Biochemist: The target is a bacterial HPt domain-containing protein: MNFKESAENLGLEEDEYLELIDLFVEVGKTDLDKLQSGIDDENAEEVAKAAHSLKGASGNLGLMEFFQIAKKIEEKGRNGQLEGTAEATRALKERLKAVAEFSRSA

The starting binder is a nanobody, numbered sequentially along its chain: QVKLEESGGGLVQAGGSLRLSCAASGRTFSIRFMGWFRQTPGKERELVAAILSRTGAAHYADSVKGRFTISRDNAKSTVYLQMNSLKPEDTAVYYCAAKLLREQSLYWGPGTQVTVSS

Predicted complex (target, then binder):
Amino acid sequence: MNFKESAENLGLEEDEYLELIDLFVEVGKTDLDKLQSGIDDENAEEVAKAAHSLKGASGNLGLMEFFQIAKKIEEKGRNGQLEGTAEATRALKERLKAVAEFSRSA
Amino acid sequence: QVKLEESGGGLVQAGGSLRLSCAASGRTFSIRFMGWFRQTPGKERELVAAILSRTGAAHYADSVKGRFTISRDNAKSTVYLQMNSLKPEDTAVYYCAAKLLREQSLYWGPGTQVTVSS
């Protein structure tokens, strides 16, 4: 994960990019809670909707590992196939923690 | 290291407006964003709106887009939430929050009640 490179790709100073990352972390916590709730309720539409939001936000910031996992969960939700989405959601939670830690250390 | 104080809450009829204010004091130069969260009993706090310190860009929850506007007065380290077209479902305690550089947790104000009657 290279925040300097990602910031340059977006035409932003690094500290401006880090503001977006910090906001992403807070919004992402909410979206992950919604995602988990959808999984717990076996609500594929809710799963797809929450994953779509996470995919869009992470893609806009160049967080491509996060983006790819969220994209897969979205596809599974749209197909009504929730097998494996709990494990993928745990991976997103760990990735969000890592993003937060990198931002704090920067 | 920052102190946040909200004001402007109260009782309003559906369709009405309120303007919330949040003044920050202390080490305000470290703030990455300020924003508003809200909480109803039995639910988690949800982000309503945020404004980024450097870019000034605003973010809104889908439920409030087009009705709420966040703004800031850079000279006073104060953010405002203009809430128009209020609905009973907007009833909540509204908390001002700040995210500081190199800190993981948010700083919170004490909260202000907004009640929208039908």

Where does it sit?

Structural biologist: All structures and binding effects here come from computation, not from measurement at the bench. The site is mainly a helical face of the target, with acidic D15, E16, E19, D22 and E26 among hydrophobic L18, L20, L23 and V27. The binder's CDR1 and CDR2 lie against this face, while CDR3 reaches both it and the target's R104, near the C-terminus.

Biochemist: Does R32V, in CDR1, give the target a stronger partner than the starting design?

Structural biologist: No, a far weaker one is predicted. The binder's R32 lies along the target's L18, E19 and D22 and forms a salt bridge with D22. Valine is short and uncharged, and the mutant has no reliable docking position, so the starting design remains the baseline.

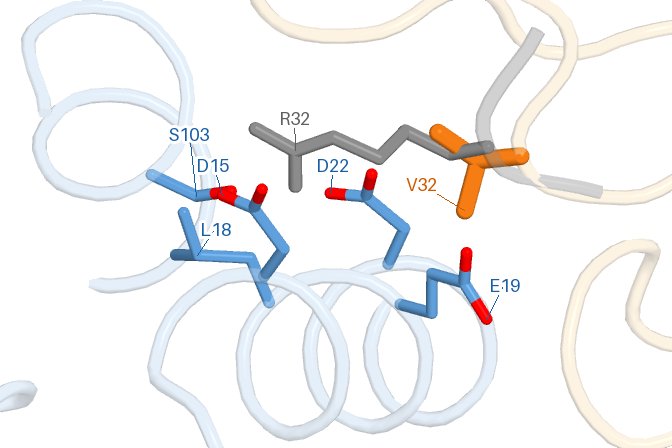
R32V near the target's D15, L18, E19, D22 and S103, with the old side chain gray, the new one orange and target residues blue. Here and below, any dashes link polar atoms that lie close in one sampled model; the discussion ignores those that don't recur across predictions.

Biochemist: What do F33Y, Q104E and L106H together do to complex formation?

Structural biologist: They are predicted to favour it, and all three enter the baseline. The binder's Y33 keeps the phenylalanine's contacts with the target's D22 and L23 but leaves E26. H106 touches that glutamate, as leucine did, and framework F37 now joins it, while the binder's K99 loses its salt bridge to D22. E104 stays against the target's R104. A negative charge beside arginine and a polar ring beside glutamate both seem suitable, but no single substitution can take the credit.

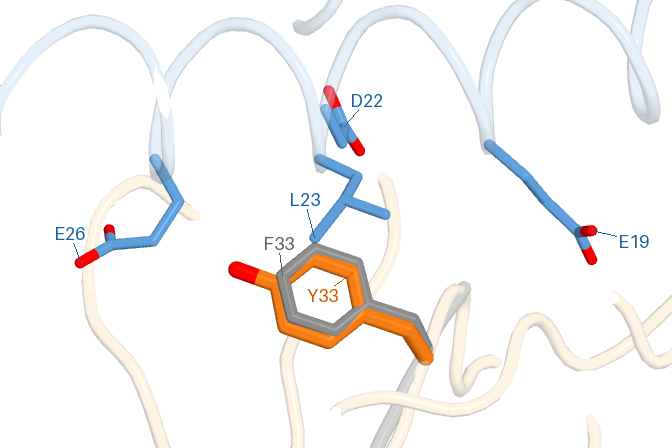
F33Y with the target's E19, D22, L23 and E26.

Biochemist: On this new baseline, might R32V be expected to bind more poorly?

Structural biologist: Yes, far poorer binding is expected, with no dependable pose. Here the arginine adds a hydrogen bond to the target's S103 to its salt bridge with D22. Valine can form neither.

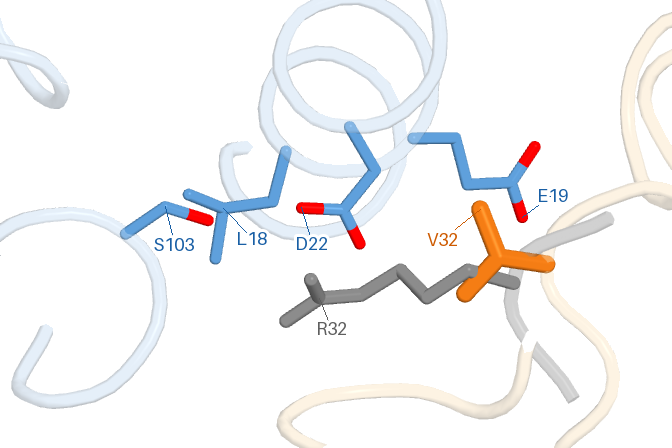
R32V beside the target's L18, E19, D22 and S103.

Biochemist: Does E104Y, in CDR3, make a stronger partner?

Structural biologist: No, a much weaker one is predicted, and its placement becomes uncertain. The binder's glutamate rests against the target's R104. Although no salt bridge appears there, tyrosine may give up a useful attraction between opposite charges while adding bulk.

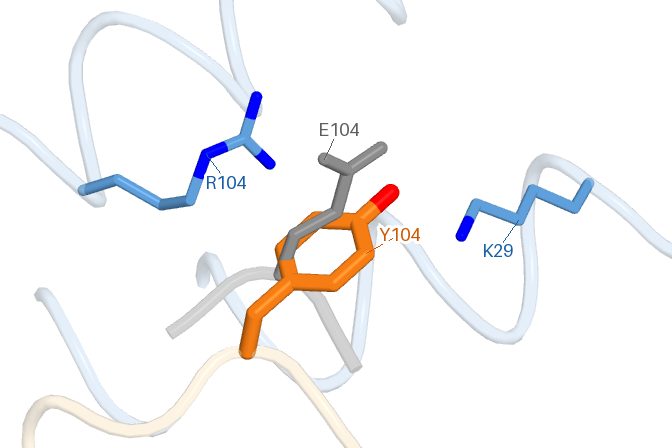
E104Y with the target's K29 and R104.

Biochemist: How do Y33R, R102K and E103S affect complex formation?

Structural biologist: It is predicted to be strongly disfavoured, and no convincing complex emerges. In the baseline, the binder's Y33 covers the target's D22 and L23, R102 hydrogen-bonds to the backbone of the target's A106, and E103 only grazes the target's R104. Losing the ring over L23 could matter, as could shortening residue 102, but the effects can't be separated.

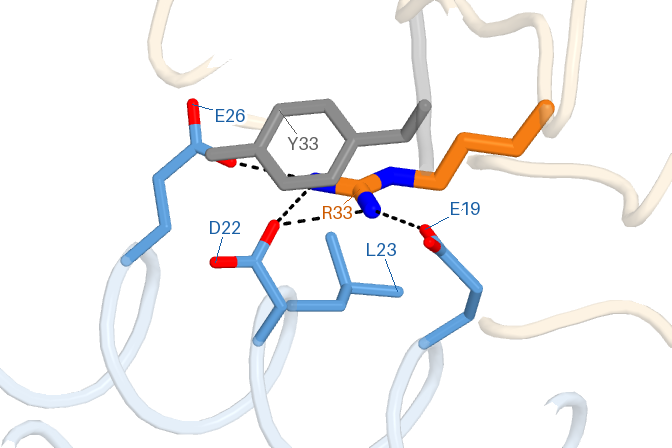
Y33R with the target's E19, D22, L23 and E26.

Biochemist: Might a mutant with L52V, R54I and E103N bind more poorly?

Structural biologist: Yes, it should bind far more poorly, and it has no trustworthy pose. In CDR2, L52 fits against the target's E19, L20 and L23, while R54 forms salt bridges with E13 and D15. Valine has less reach and isoleucine has no charge, so either could contribute. The binder's E103 is marginal to the interface, though its substitution isn't cleared.

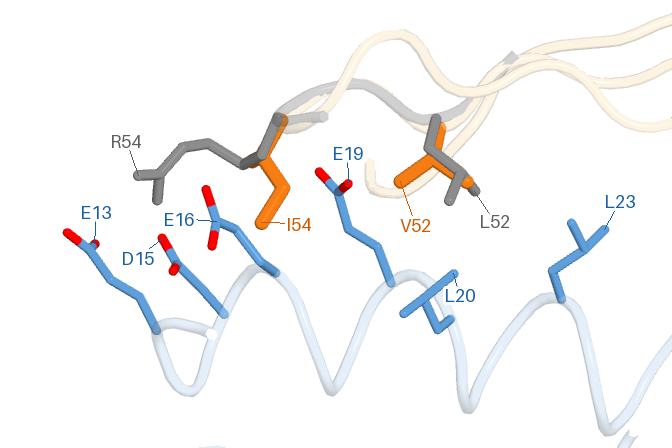
R54I and L52V laid onto the earlier design's pose, with the target's E13, D15, E16, E19, L20 and L23.

Biochemist: R32K keeps the positive charge. Is that a stronger partner?

Structural biologist: No, the prediction is a far weaker one, without a settled position on the target. Charge alone seems insufficient. Arginine's broad guanidinium group can probably engage the target's D22 and S103 together in a way that lysine's single amino group cannot.

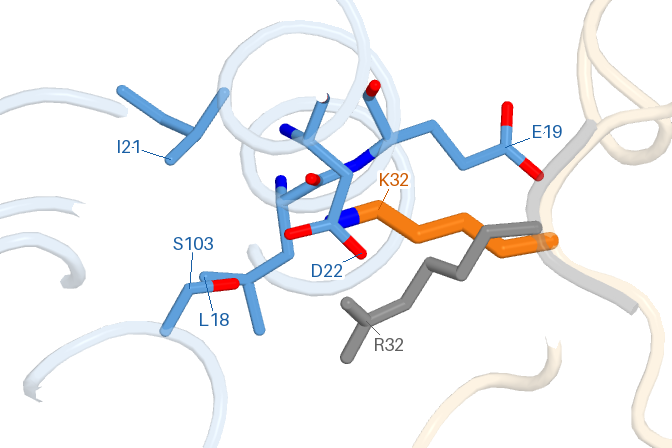
R32K laid onto the earlier design's pose, with the target's L18, E19, I21, D22 and S103.

Biochemist: What is the effect of L52W on complex formation?

Structural biologist: It is predicted to be heavily disfavoured. The binder docks differently: tryptophan keeps the target's E19 and L20, reaches L12 and E16 and hydrogen-bonds to E19, but loses L23. The ring is probably too large for the leucine's place, so these new contacts come at the cost of the original arrangement.

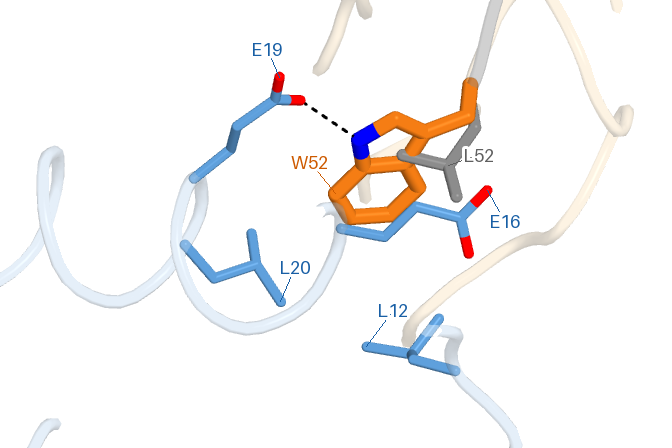
L52W with the old binder laid onto the new pose, beside the target's L12, E16, E19 and L20.

Biochemist: Might T55L, also in CDR2, bind more poorly?

Structural biologist: No, it should bind far better, and it becomes the baseline. Like threonine, leucine touches the target's E16 and makes a backbone hydrogen bond to E19, but it also reaches L20. Covering that hydrophobic side chain plausibly explains the gain, even though the binder's S53 loses its backbone hydrogen bond to E19.

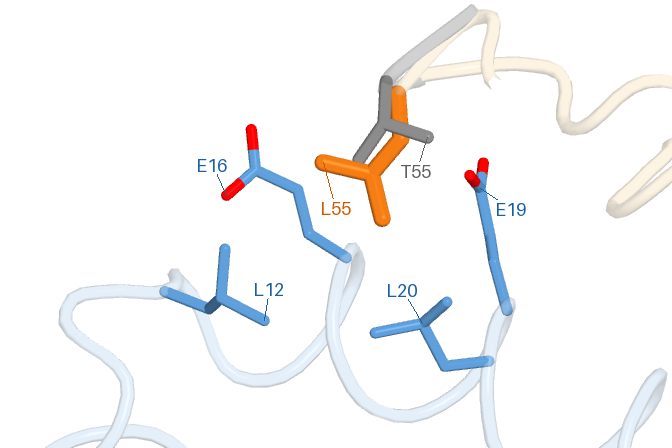
T55L with the target's L12, E16, E19 and L20.

Biochemist: Does L101A, in CDR3, give the target a stronger partner?

Structural biologist: Yes, a stronger one is predicted, and the alanine joins the baseline. Neither side chain makes lasting contact with the target, so the contacts don't explain the improvement.

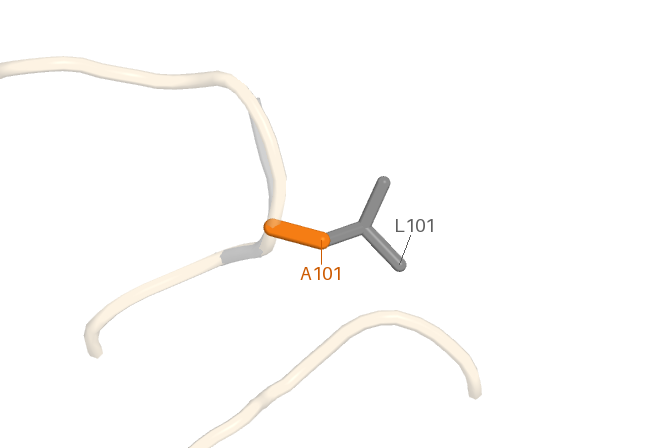
L101A, with no target residue close enough to be drawn.

Biochemist: And S53Y, for complex formation?

Structural biologist: It is predicted to leave it about unchanged, so serine stays. The binder's S53 only brushes the target's E19, and the mutant restores a hydrogen bond to it. That bond comes from the backbone, and the ring itself appears to add little.

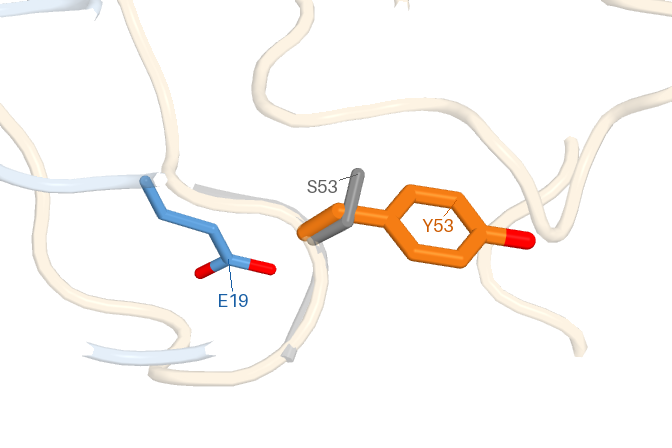
S53Y beside the target's E19.

Biochemist: Might R32V, L52I and S53Y together bind more poorly?

Structural biologist: Yes, far poorer binding is expected, and no pose is credible. R32V again removes the bonds to the target's D22 and S103, which probably suffices, given its earlier results. S53Y alone is about neutral, and we learn little about how isoleucine at 52 suits the target's L20 and L23.

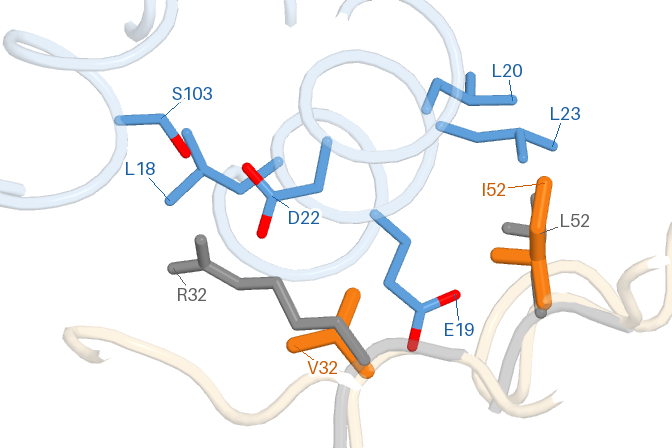
R32V and L52I laid onto the earlier design's pose, with the target's L18, E19, L20, D22, L23 and S103.

Biochemist: Do M34T, A58T and S105N make a stronger partner?

Structural biologist: No, an equivalent one is predicted, and the baseline stands. These binder positions, one in each CDR, have no persistent contact with the target before or after. The binder's H59 slips away from the target's L23, at no evident net cost.

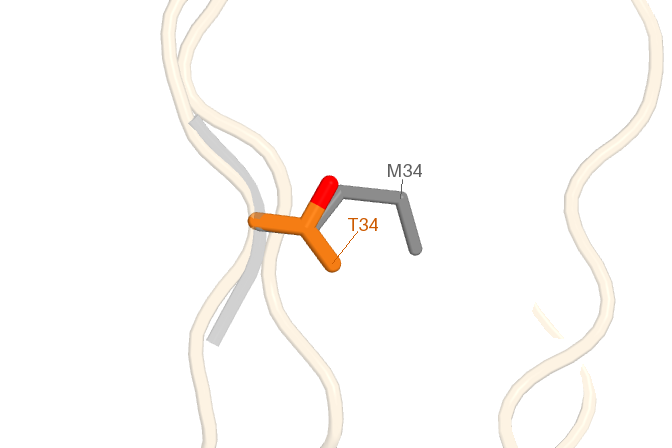
M34T, with no target residue near enough to show.

Biochemist: What happens to complex formation with S53R, L55F and E104Y?

Structural biologist: It is predicted to be disfavoured. The binder's R53 only skims the target's E19, as serine did. F55 keeps the leucine's contacts and adds the target's L12, while H59 loses L23. Y104 still lies against the target's R104, so tyrosine can fit there in this setting, though without glutamate's charge. Its earlier result makes it a suspect, but the other substitutions may contribute.

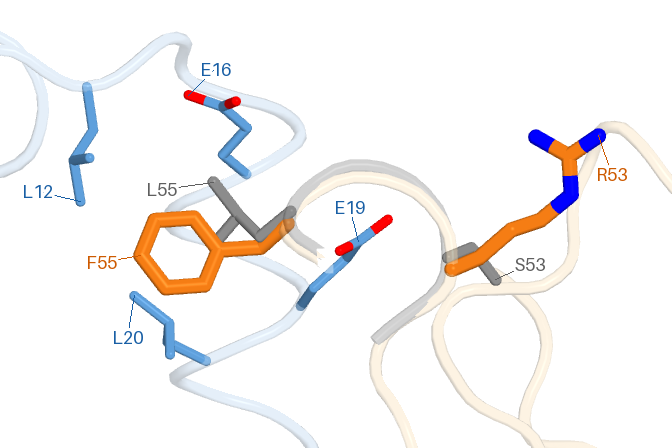
L55F and S53R with the target's L12, E16, E19 and L20.

Biochemist: Might R54K bind more poorly?

Structural biologist: No, binding should be similar, and arginine is retained. Lysine preserves the contacts with the target's D15, E16 and E19, including the salt bridge to D15 and the backbone hydrogen bond to E19. Unlike position 32, this one seems to accept either long, positive side chain.

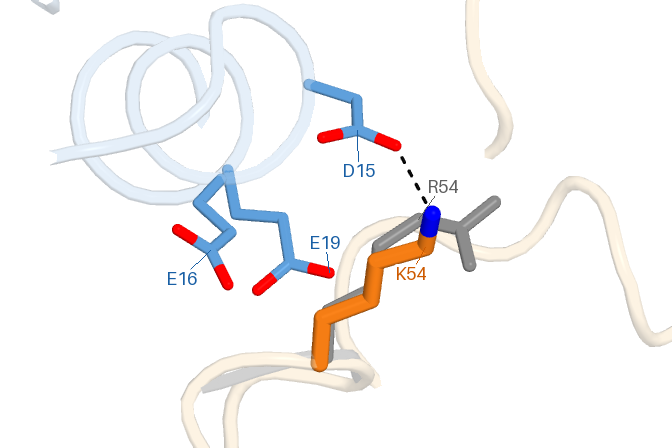
R54K with the target's D15, E16 and E19.

Biochemist: Is the R32P mutant a stronger partner?

Structural biologist: No, it is predicted to be far weaker and cannot be placed with any assurance. Proline offers nothing to replace arginine's bonds to the target's D22 and S103, and it may also distort CDR1.

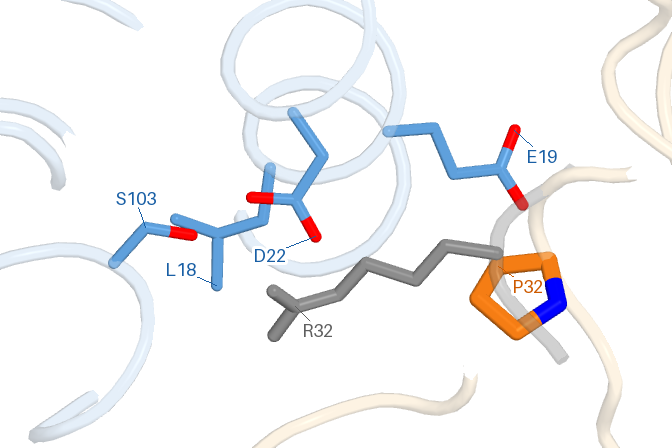
R32P laid onto the earlier design's pose, with the target's L18, E19, D22 and S103.

Biochemist: How does complex formation respond to F29D, L55I and A58T?

Structural biologist: It is predicted to be essentially unaffected, and none is carried forward. The binder's I55 touches the target's E16 and L20 and keeps the backbone bond to E19, so it appears to do leucine's job. Positions 29 and 58 stay clear of the interface, and the binder's S53 regains its backbone bond to E19.

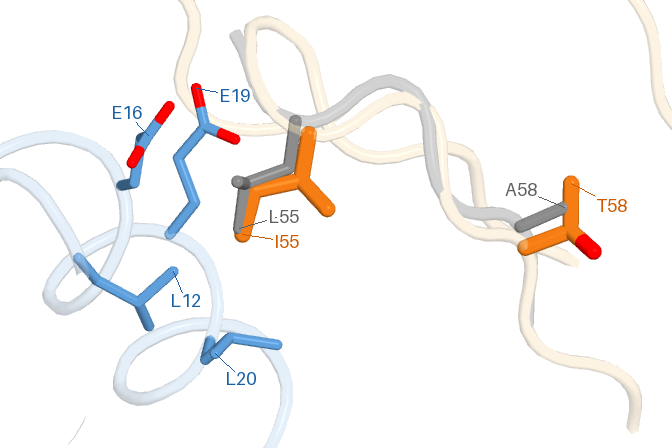
L55I and A58T, with the target's L12, E16, E19 and L20.

Biochemist: Which design comes out best overall?

Structural biologist: The one carrying F33Y, T55L, L101A, Q104E and L106H. It is predicted to bind far better than the starting design, and its interface is modelled with confidence.

Its sequence is: QVKLEESGGGLVQAGGSLRLSCAASGRTFSIRYMGWFRQTPGKERELVAAILSRLGAAHYADSVKGRFTISRDNAKSTVYLQMNSLKPEDTAVYYCAAKLAREESHYWGPGTQVTVSS

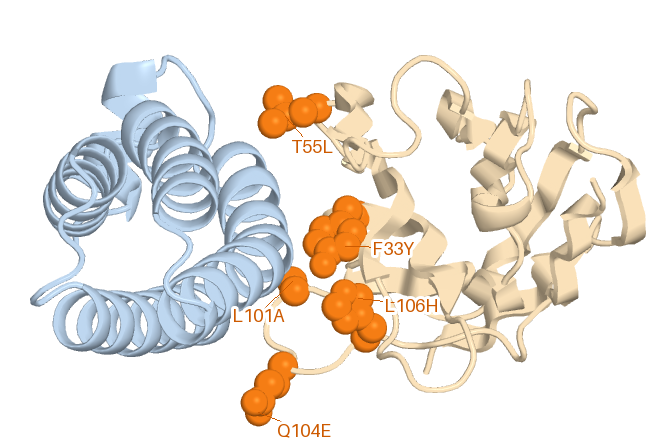
The whole final complex, with the target pale blue, the binder pale orange and side chains that differ from the start as orange spheres.

Biochemist: So what does this target want from a binder?

Structural biologist: The predictions favour positive charges facing its acidic helix and aliphatic side chains covering its leucines. The binder's position 32 calls for arginine, which engages the target's D22 and S103, while 54 can use arginine or lysine against D15. In the final model, the binder's K99 also pairs with D22 again. Leucine at 52 covers the target's L20 and L23, and leucine, or probably isoleucine, at 55 extends the cover on L20.

Around that core, the models favour glutamate at 104 beside the target's R104, tyrosine at 33 over L23 and histidine at 106 by E26, although their benefit is seen only as a group. Alanine at 101 is preferred to leucine for reasons the contacts leave open.

The predictions argue against valine, lysine or proline at 32, tryptophan at 52 and tyrosine at 104. Extra contacts from a larger ring are no guarantee of a gain, particularly if the binder has to shift to accommodate it.